# Mutating a nanobody against a Bacteroides RelE/StbE family toxin

Target, a RelE/StbE family addiction module toxin from Bacteroides: MAKQVIWSLVAKKQLKEAFQILKLKNGNNEVGEVLYVQLQNILHRISMNPFIGQTTEVENIRYIIPHPGYTLFYRHSLKKIEVVVLWDNRLKMGELKVIPKKE

Starting nanobody, numbered sequentially along the chain: QVQLVESGGGLVQAGGSLRLSCAASGSNLLIIQMGWYRQAPGKQRELVAAINIPGITNYADSVKGRFTISRGNAKNTVYLQMNSLSVEDTAVYYCAAIVLNVPDDSEDRKPALYWGQGTQVTVSS

Folding the sequences together gives this model.
């Protein structure tokens, strides 16, 4: 039985940003639409077998690359798959919109 | 808490080599990307090299072909091999990491950039 797939608020924002970036780079929605279909297909497969992704240093978090420029990080549990981060593999560290480190 | 600990800095003659290492510590932290920045006297801090979980690397143009970033067997460790050093490479080198704390669903789940305290690299002519 397929597990429920949910997206974190952060991951939803990252998906919107990915579509905007891809539209600007390509002048149309074609690459973003391909990414969307690839995400739907891979999340369906993950929902059926959560272990198809590569492991990380965090138990129950795995990753997979649905599109050459993006890494999908997901958490799995008995009933759910949570997309925690959709990461743009080409981002330089200084170009990220991240929460400022607090000292 | 995320802590980044650098080592491997020092004094080296021009044309020489150094290897920097950095280990990140903390529990339940997803380390999305690690890398190195440097800051020379009177200059702004600049990216040197970065590597993400899949192993995709990014280098500043000024170090391409001379510096190599790699991850250790432990995914929380990164190395910077610096070859063919010149006086222009003299700087404080900072380990940096993009980290997500993933054990709960709080709004603090946004990836954040963390810095080490830095290690001095000095290249003499």
């Amino acid at each position: 039985m397929a597990k429920q797939v949910i997206w974190s608020l952060v991951a939803k924002k990252q998906l919107k940003e990915a579509f905007q970036i891809l539209k600007l780079k390509n002048g149309n929605n074609e690459v973003g639409e391909v990414l969307y279909v690839q995400l739907q297909n891979i999340l369906h497969r993950i929902s059926m077998n959560p272990f198809i992704g590569q492991t990380t240093e965090v138990e129950n978090i795995r990753y997979i690359i649905p599109h050459p420029g993006y890494t999908l990080f997901y958490r799995h549990s008995l009933k759910k798959i949570e997309v925690v981060v959709l990461w743009d593999n080409r981002l330089k560290m200084g170009e990220l919109k991240v929460i400022p480190k607090k000292e | 808490q995320v802590q980044l600990v650098e080592s491997g800095g020092g004094l080296v003659q021009a044309g020489g080599s150094l290897r920097l290492s950095c280990a990140a510590s903390g529990s339940n932290l997803l380390i999305i990307q690690m890398g190195w920045y440097r800051q020379a006297p009177g200059k702004q801090r600049e990216l040197v090299a970065a590597i993400n979980i899949p192993g995709i690397t990014n280098y500043a143009d000024s170090v391409k072909g001379r510096f190599t970033i790699s991850r250790g067997n432990a995914k929380n460790t990164v190395y910077l091999q610096m070859n063919s050093l010149s006086v222009e490479d003299t700087a404080v080198y900072y380990c940096a990491a993009i980290v997500l704390n993933v054990p709960d669903d709080s709004e603090d789940r946004k990836p954040a950039l963390y810095w080490g305290q830095g290690t001095q690299v000095t290249v003499s002519s």

All structures and binding outcomes here were computed predictions rather than measurements.

## Trial 1

Here's what Leu29 to Tyr and Ile98 to Thr did to the binder: predicted affinity stayed about the same. Either residue at 29 only grazed target Glu57 and Val58. In CDR3, the smaller Thr98 kept target Trp87 but lost Met93 and Leu96, while binder Leu113 picked up Met93, perhaps compensating. The starting design remained the template.

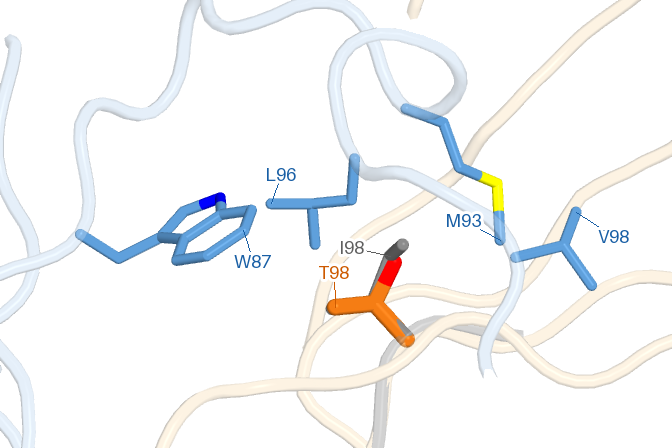
Ile98 to Thr near target Trp87, Met93 and Leu96, with the old side chain gray, the new orange and the target's residues blue. Throughout, dashed lines are the polar contacts of just the one model drawn; the text counts only contacts that most of the models share.

## Trial 2

With Asn28 to Trp and Ile32 to Pro introduced into CDR1, modelled binding held about level. Trp28 rested on target Val58, which Asn had only brushed, while Pro32 kept target Trp87 but gave up Phe73 and Val85. Gains and losses may have cancelled, and neither mutation was kept.

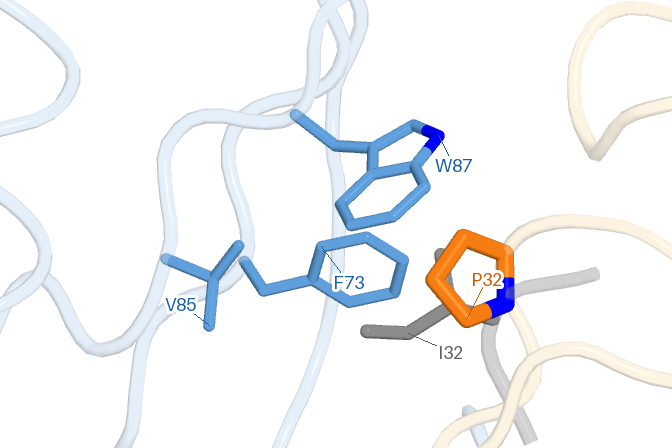
Ile32 to Pro near target Phe73, Val85 and Trp87.

## Trial 3

The flag on Leu100 to Phe and Pro111 to Phe was a predicted affinity gain. In CDR3, residue 100 traded target Val84 for Val10 and Val85, and residue 111 added those same valines to its Trp87 contact. The rings plausibly covered this hydrophobic patch more fully. Binder Arg109 also formed a salt bridge with target Glu82. This became the template.

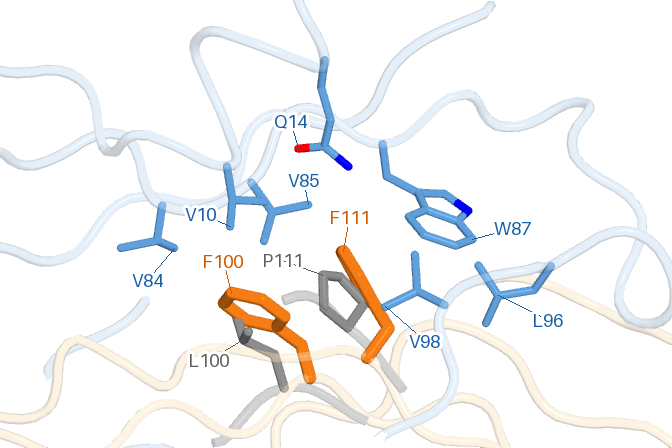
Leu100 to Phe and Pro111 to Phe near target Val10, Val85 and Trp87.

## Trial 4

Pro54 to Asn with Ala96 to Trp lowered predicted affinity. In CDR2, Pro54 had lain against target Ile65 and Asn89; Asn kept Ile65 and hydrogen-bonded to Thr71 and Asn89. Trp96 reached target Met93 and Leu96, but binder Gln33 and Tyr37 lost Met93. Crowding there, or losing proline's rigidity, may have outweighed the new contacts. The template stood.

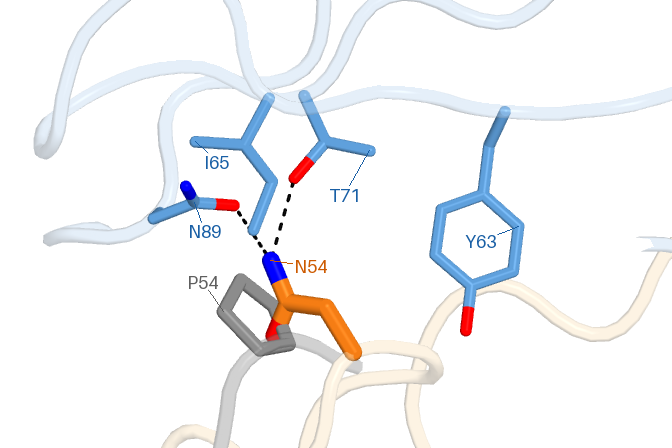
Pro54 to Asn near target Ile65, Thr71 and Asn89.

## Trial 5

When Leu29 to Phe and Phe100 to Leu went in, expected binding barely moved, and the template stayed. Residue 29 remained peripheral. Leu100 held target Val85 but lost Val10, which binder Arg109 took up. Position 100 apparently needed no ring while Phe111 was present.

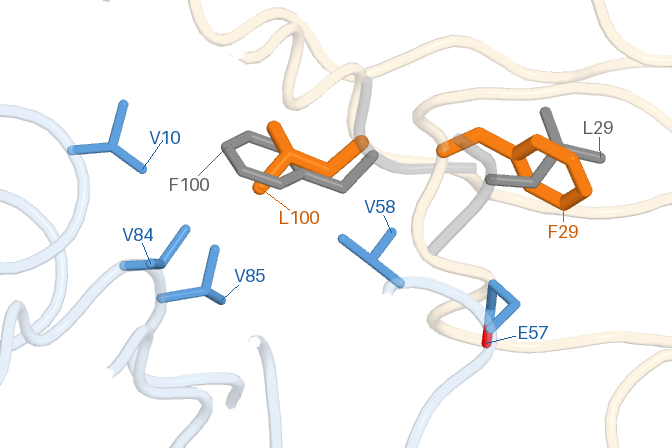
Leu29 to Phe and Phe100 to Leu with target Val10, Val58 and Val85.

## Trial 6

Lys110 to Asn with Phe111 to Asp was flagged as a predicted affinity loss. Residue 110 gave up only a glancing touch on target Pro100. Asp111 abandoned target Val10, Val85 and Trp87, and the salt bridge to target Glu82 disappeared. A short, charged side chain probably suited that greasy patch poorly. Both mutations were dropped.

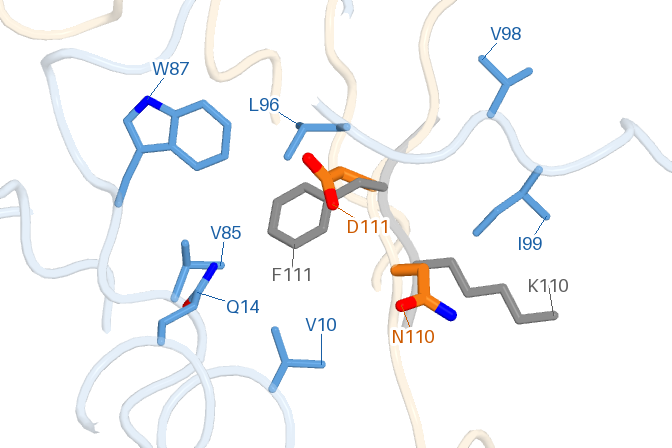
Lys110 to Asn and Phe111 to Asp near target Val10, Val85 and Trp87.

## Trial 7

Here's what Ile32 to Asn and Met34 to Ile did: they lowered computed affinity, so neither was kept. Asn32 retained target Trp87 but lost Phe73, while residue 34 still hardly reached target Met93. A polar amide beside aromatic rings seemed the likelier cost.

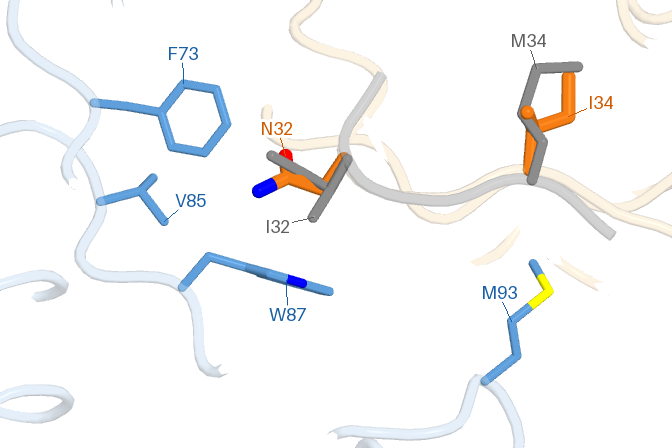
Ile32 to Asn and Met34 to Ile with target Phe73, Trp87 and Met93.

## Trial 8

With Gln33 to Val and Asn58 to Glu introduced, predicted binding stayed about the same. Val33 kept target Met93 and added Trp87. Glu58 leaned on target Lys92, previously just grazed, and hydrogen-bonded to the Met93 backbone. The extra contacts brought no clear benefit, and the template stood.

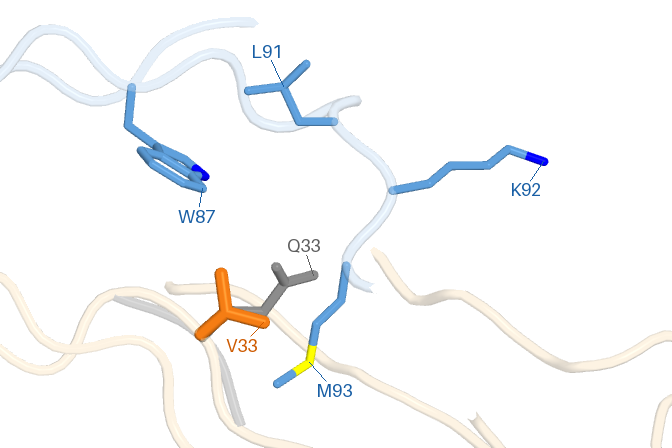
Gln33 to Val near target Trp87, Lys92 and Met93.

## Trial 9

The flag on Leu29 to Gly and Gly35 to Met was little predicted change, and neither was carried forward. Leu29 had few interactions to lose. Met35 settled against target Met93, which glycine had scarcely reached, while binder Gln33 moved from Met93 to target Trp87, suggesting an even exchange.

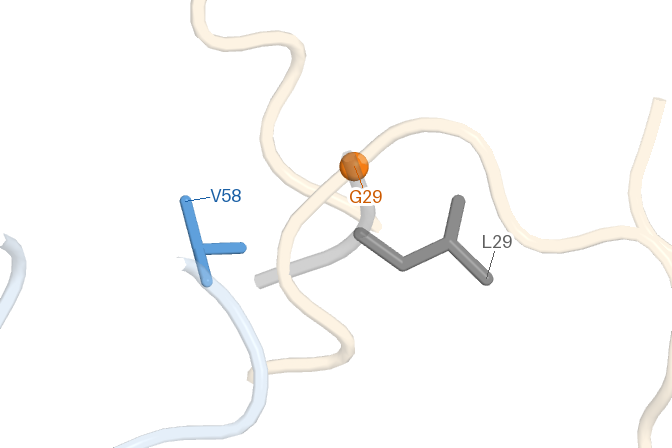
Leu29 to Gly near target Val58.

## Trial 10

Gln33 to Leu with Pro54 to Val reduced modelled affinity. Residue 33 still sat on target Met93, and Val54 kept target Ile65 while swapping Asn89 for Tyr63. These contacts did not explain the loss. As in trial 4, proline's hold on the loop may have mattered, though neither trial isolated it. The template stayed.

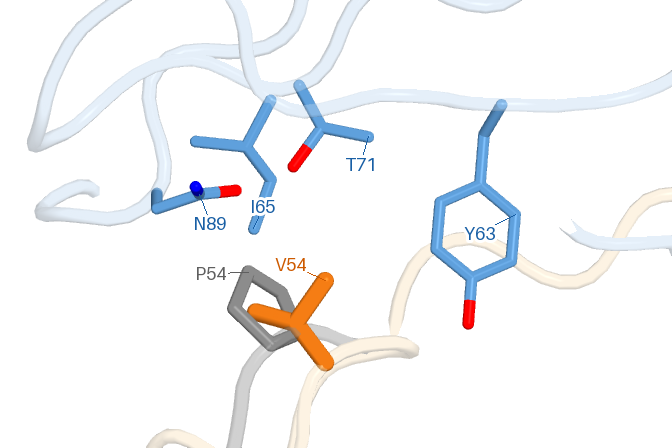
Pro54 to Val near target Tyr63, Ile65 and Asn89.

## Trial 11

When Gln33 to Ile and Val102 to Tyr went in, expected binding was essentially unchanged. Ile33 added target Trp87 to Met93. Tyr102 kept target Ile61 and reached Arg75, but the backbone of binder Pro103 lost its hydrogen bond to that arginine, possibly offsetting the gains. The pair was not kept.

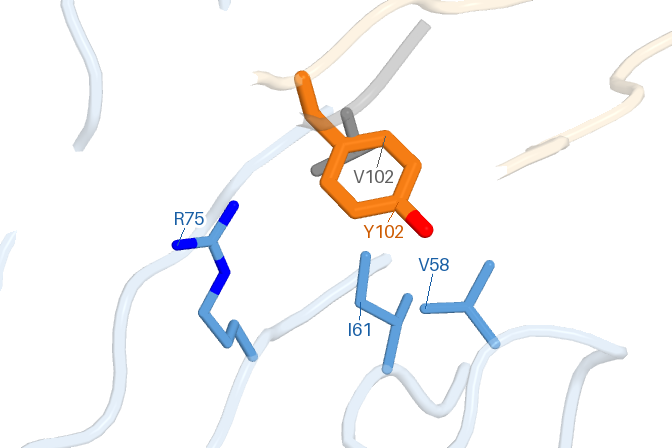
Val102 to Tyr near target Val58, Ile61 and Arg75.

## Trial 12

Gln33 to Ile with Ile53 to Val was flagged as a predicted affinity gain. Ile33 again spanned target Trp87 and Met93, a reasonable hydrophobic match, and the smaller Val53 retained target Tyr63 and Phe73. The backbone of binder Val102 also hydrogen-bonded to target Arg75. Neither mutation was tested alone, so credit went to the pair, which entered the template.

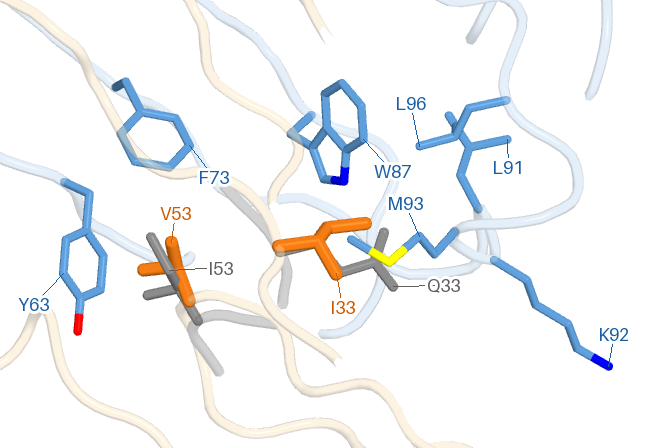
Gln33 to Ile and Ile53 to Val with target Tyr63, Phe73, Trp87 and Met93.

## Trial 13

Here's what Ile31 to Phe and Ser106 to Pro did: they raised predicted affinity. Phe31 still lay against target Glu57, though without the earlier backbone hydrogen bond, and binder Leu30 gained target Val58. Residue 106 had no lasting target contact either way. Better CDR1 seating or a stiffer CDR3 could have helped. Both mutations joined the template.

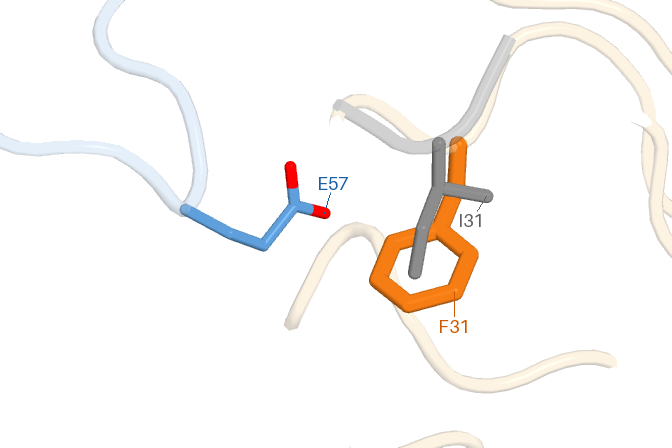
Ile31 to Phe near target Glu57.

## Trial 14

With Leu30 to Ile and Gly35 to Asp introduced, modelled binding weakened sharply. Ile30 kept target Ile61 and Phe73 but lost Thr56 and Val58. Asp35 found no stable target partner where glycine had brushed Met93. Altered branching, an unpaired charge near hydrophobic surface, or both could have been responsible. The template stood.

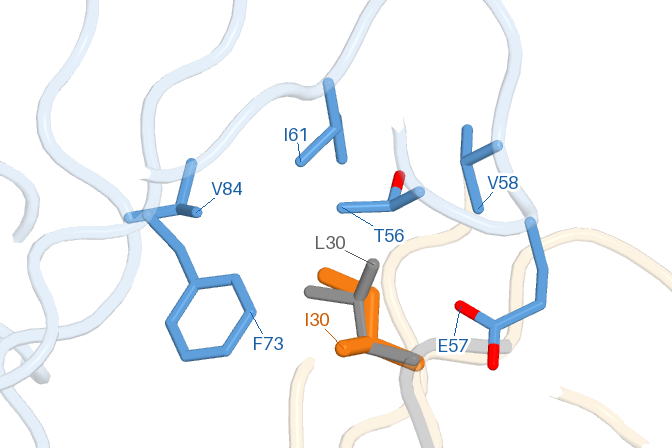
Leu30 to Ile near target Thr56, Val58, Ile61 and Phe73.

## Trial 15

The flag on Leu29 to Asn and Leu113 to Arg was no real change in predicted affinity. Residue 29 stayed marginal. Arg113 exchanged contact with target Lys101 and a backbone hydrogen bond with Lys102 for hydrogen bonds to the Met93 and Leu96 backbones, apparently an even trade. Neither mutation was kept.

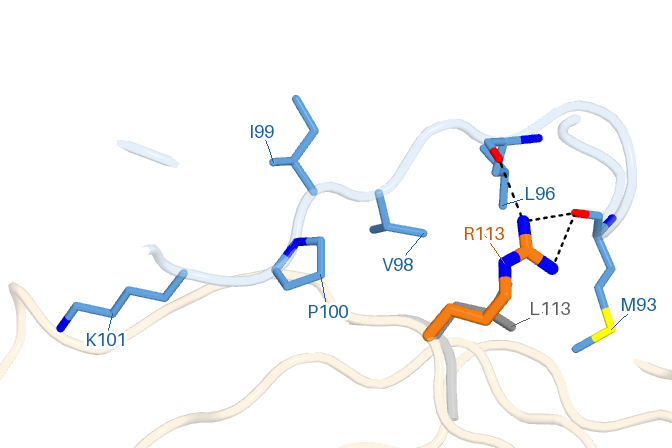
Leu113 to Arg near target Met93, Leu96 and Lys101.

## Trial 16

Leu29 to Phe with Phe100 to Val left computed affinity about level. Phe29 again only skimmed target Glu57 and Val58. Val100 lost target Val10 and hardly reached Val85, but binder Val102 gained target Val84, and new backbone hydrogen bonds to target Glu57 and Arg75 perhaps helped compensate. The template stayed.

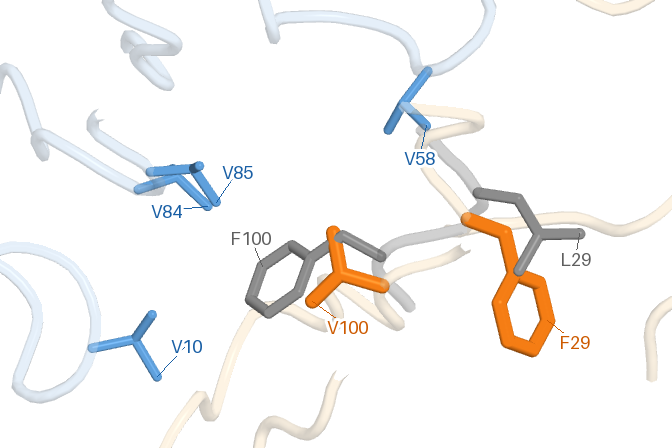
Leu29 to Phe and Phe100 to Val with target Val10, Val58 and Val85.

## Trial 17

When Val53 to Ile and Phe100 to Pro went in, predicted binding fell steeply and the nanobody shifted on the target. Ile53 exchanged target Thr71 for Thr56, Pro100 kept only target Val85, and binder Asn52 lost its hydrogen bond to target Asn89. Since earlier templates carried Ile53, and position 100 had tolerated Leu and Val, proline distorting CDR3 seemed the likelier cause. Both were dropped.

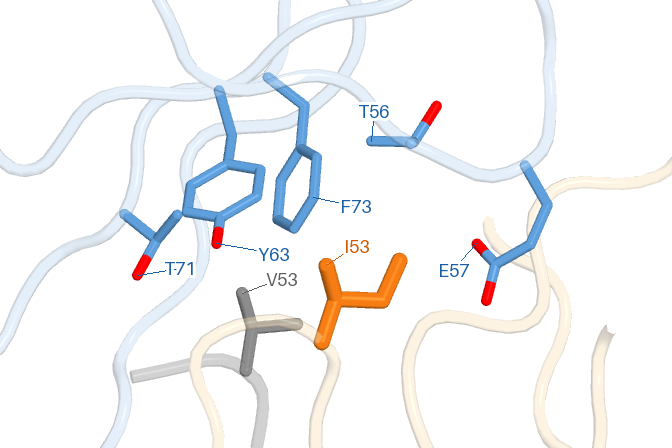
Val53 to Ile near target Thr56, Tyr63, Thr71 and Phe73.

## Trial 18

Leu29 to Met with Ile32 to Trp was flagged as a large predicted affinity loss. Met29 remained at the edge. Trp32 kept target Phe73 and Trp87 and added Val85, yet binder Pro54 lost target Asn89 and binder Phe111 lost target Val10. The bulky indole may have pried neighbouring surfaces apart. The template stood.

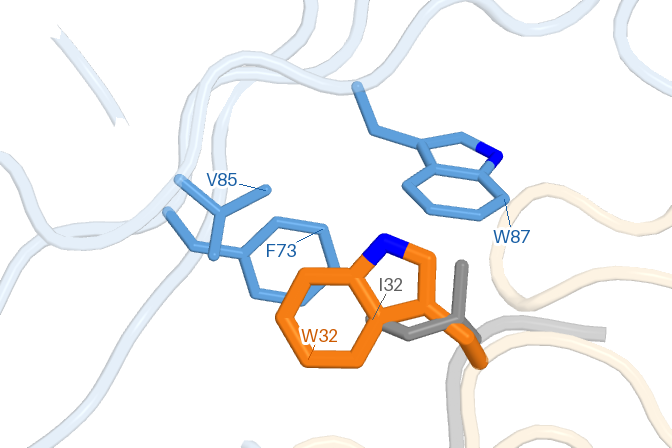
Ile32 to Trp near target Phe73, Val85 and Trp87.

## What the predictions favored

The best design came from trial 13 and was predicted to bind far better than the start. It carried Ile31 to Phe, Gln33 to Ile, Ile53 to Val, Leu100 to Phe, Ser106 to Pro and Pro111 to Phe.

Final sequence: QVQLVESGGGLVQAGGSLRLSCAASGSNLLFIIMGWYRQAPGKQRELVAAINVPGITNYADSVKGRFTISRGNAKNTVYLQMNSLSVEDTAVYYCAAIVFNVPDDPEDRKFALYWGQGTQVTVSS

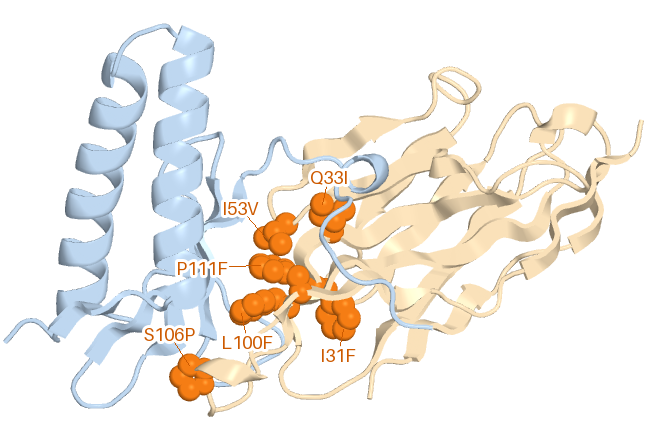
The final complex, with the target pale blue, the binder pale orange and side chains differing from the start as orange spheres.

The predictions favored well-fitted hydrophobic side chains. In CDR1, that meant Leu30 against target Val58, Ile61 and Phe73, a modest nonpolar residue at 32 against target Phe73 and Trp87, and Ile33 across target Trp87 and Met93. In CDR2, compact Val53 and Pro54 covered target Tyr63 and Ile65. In CDR3, aromatic Phe111 covered target Val10, Val85 and Trp87, while position 100 accepted Phe, Leu or Val. Polar contacts completed the interface, linking binder Asn52, Asp104 and Arg109 to target Asn89, Arg75 and Glu82, respectively. Binder position 29 appeared largely indifferent.

Because mutations came in pairs, individual blame remained an inference. The predictions disfavored designs with Asp at binder position 35 or 111, Asn or Trp at 32, Ile at 30, Trp at 96, Pro at 100, or a replacement for Pro54.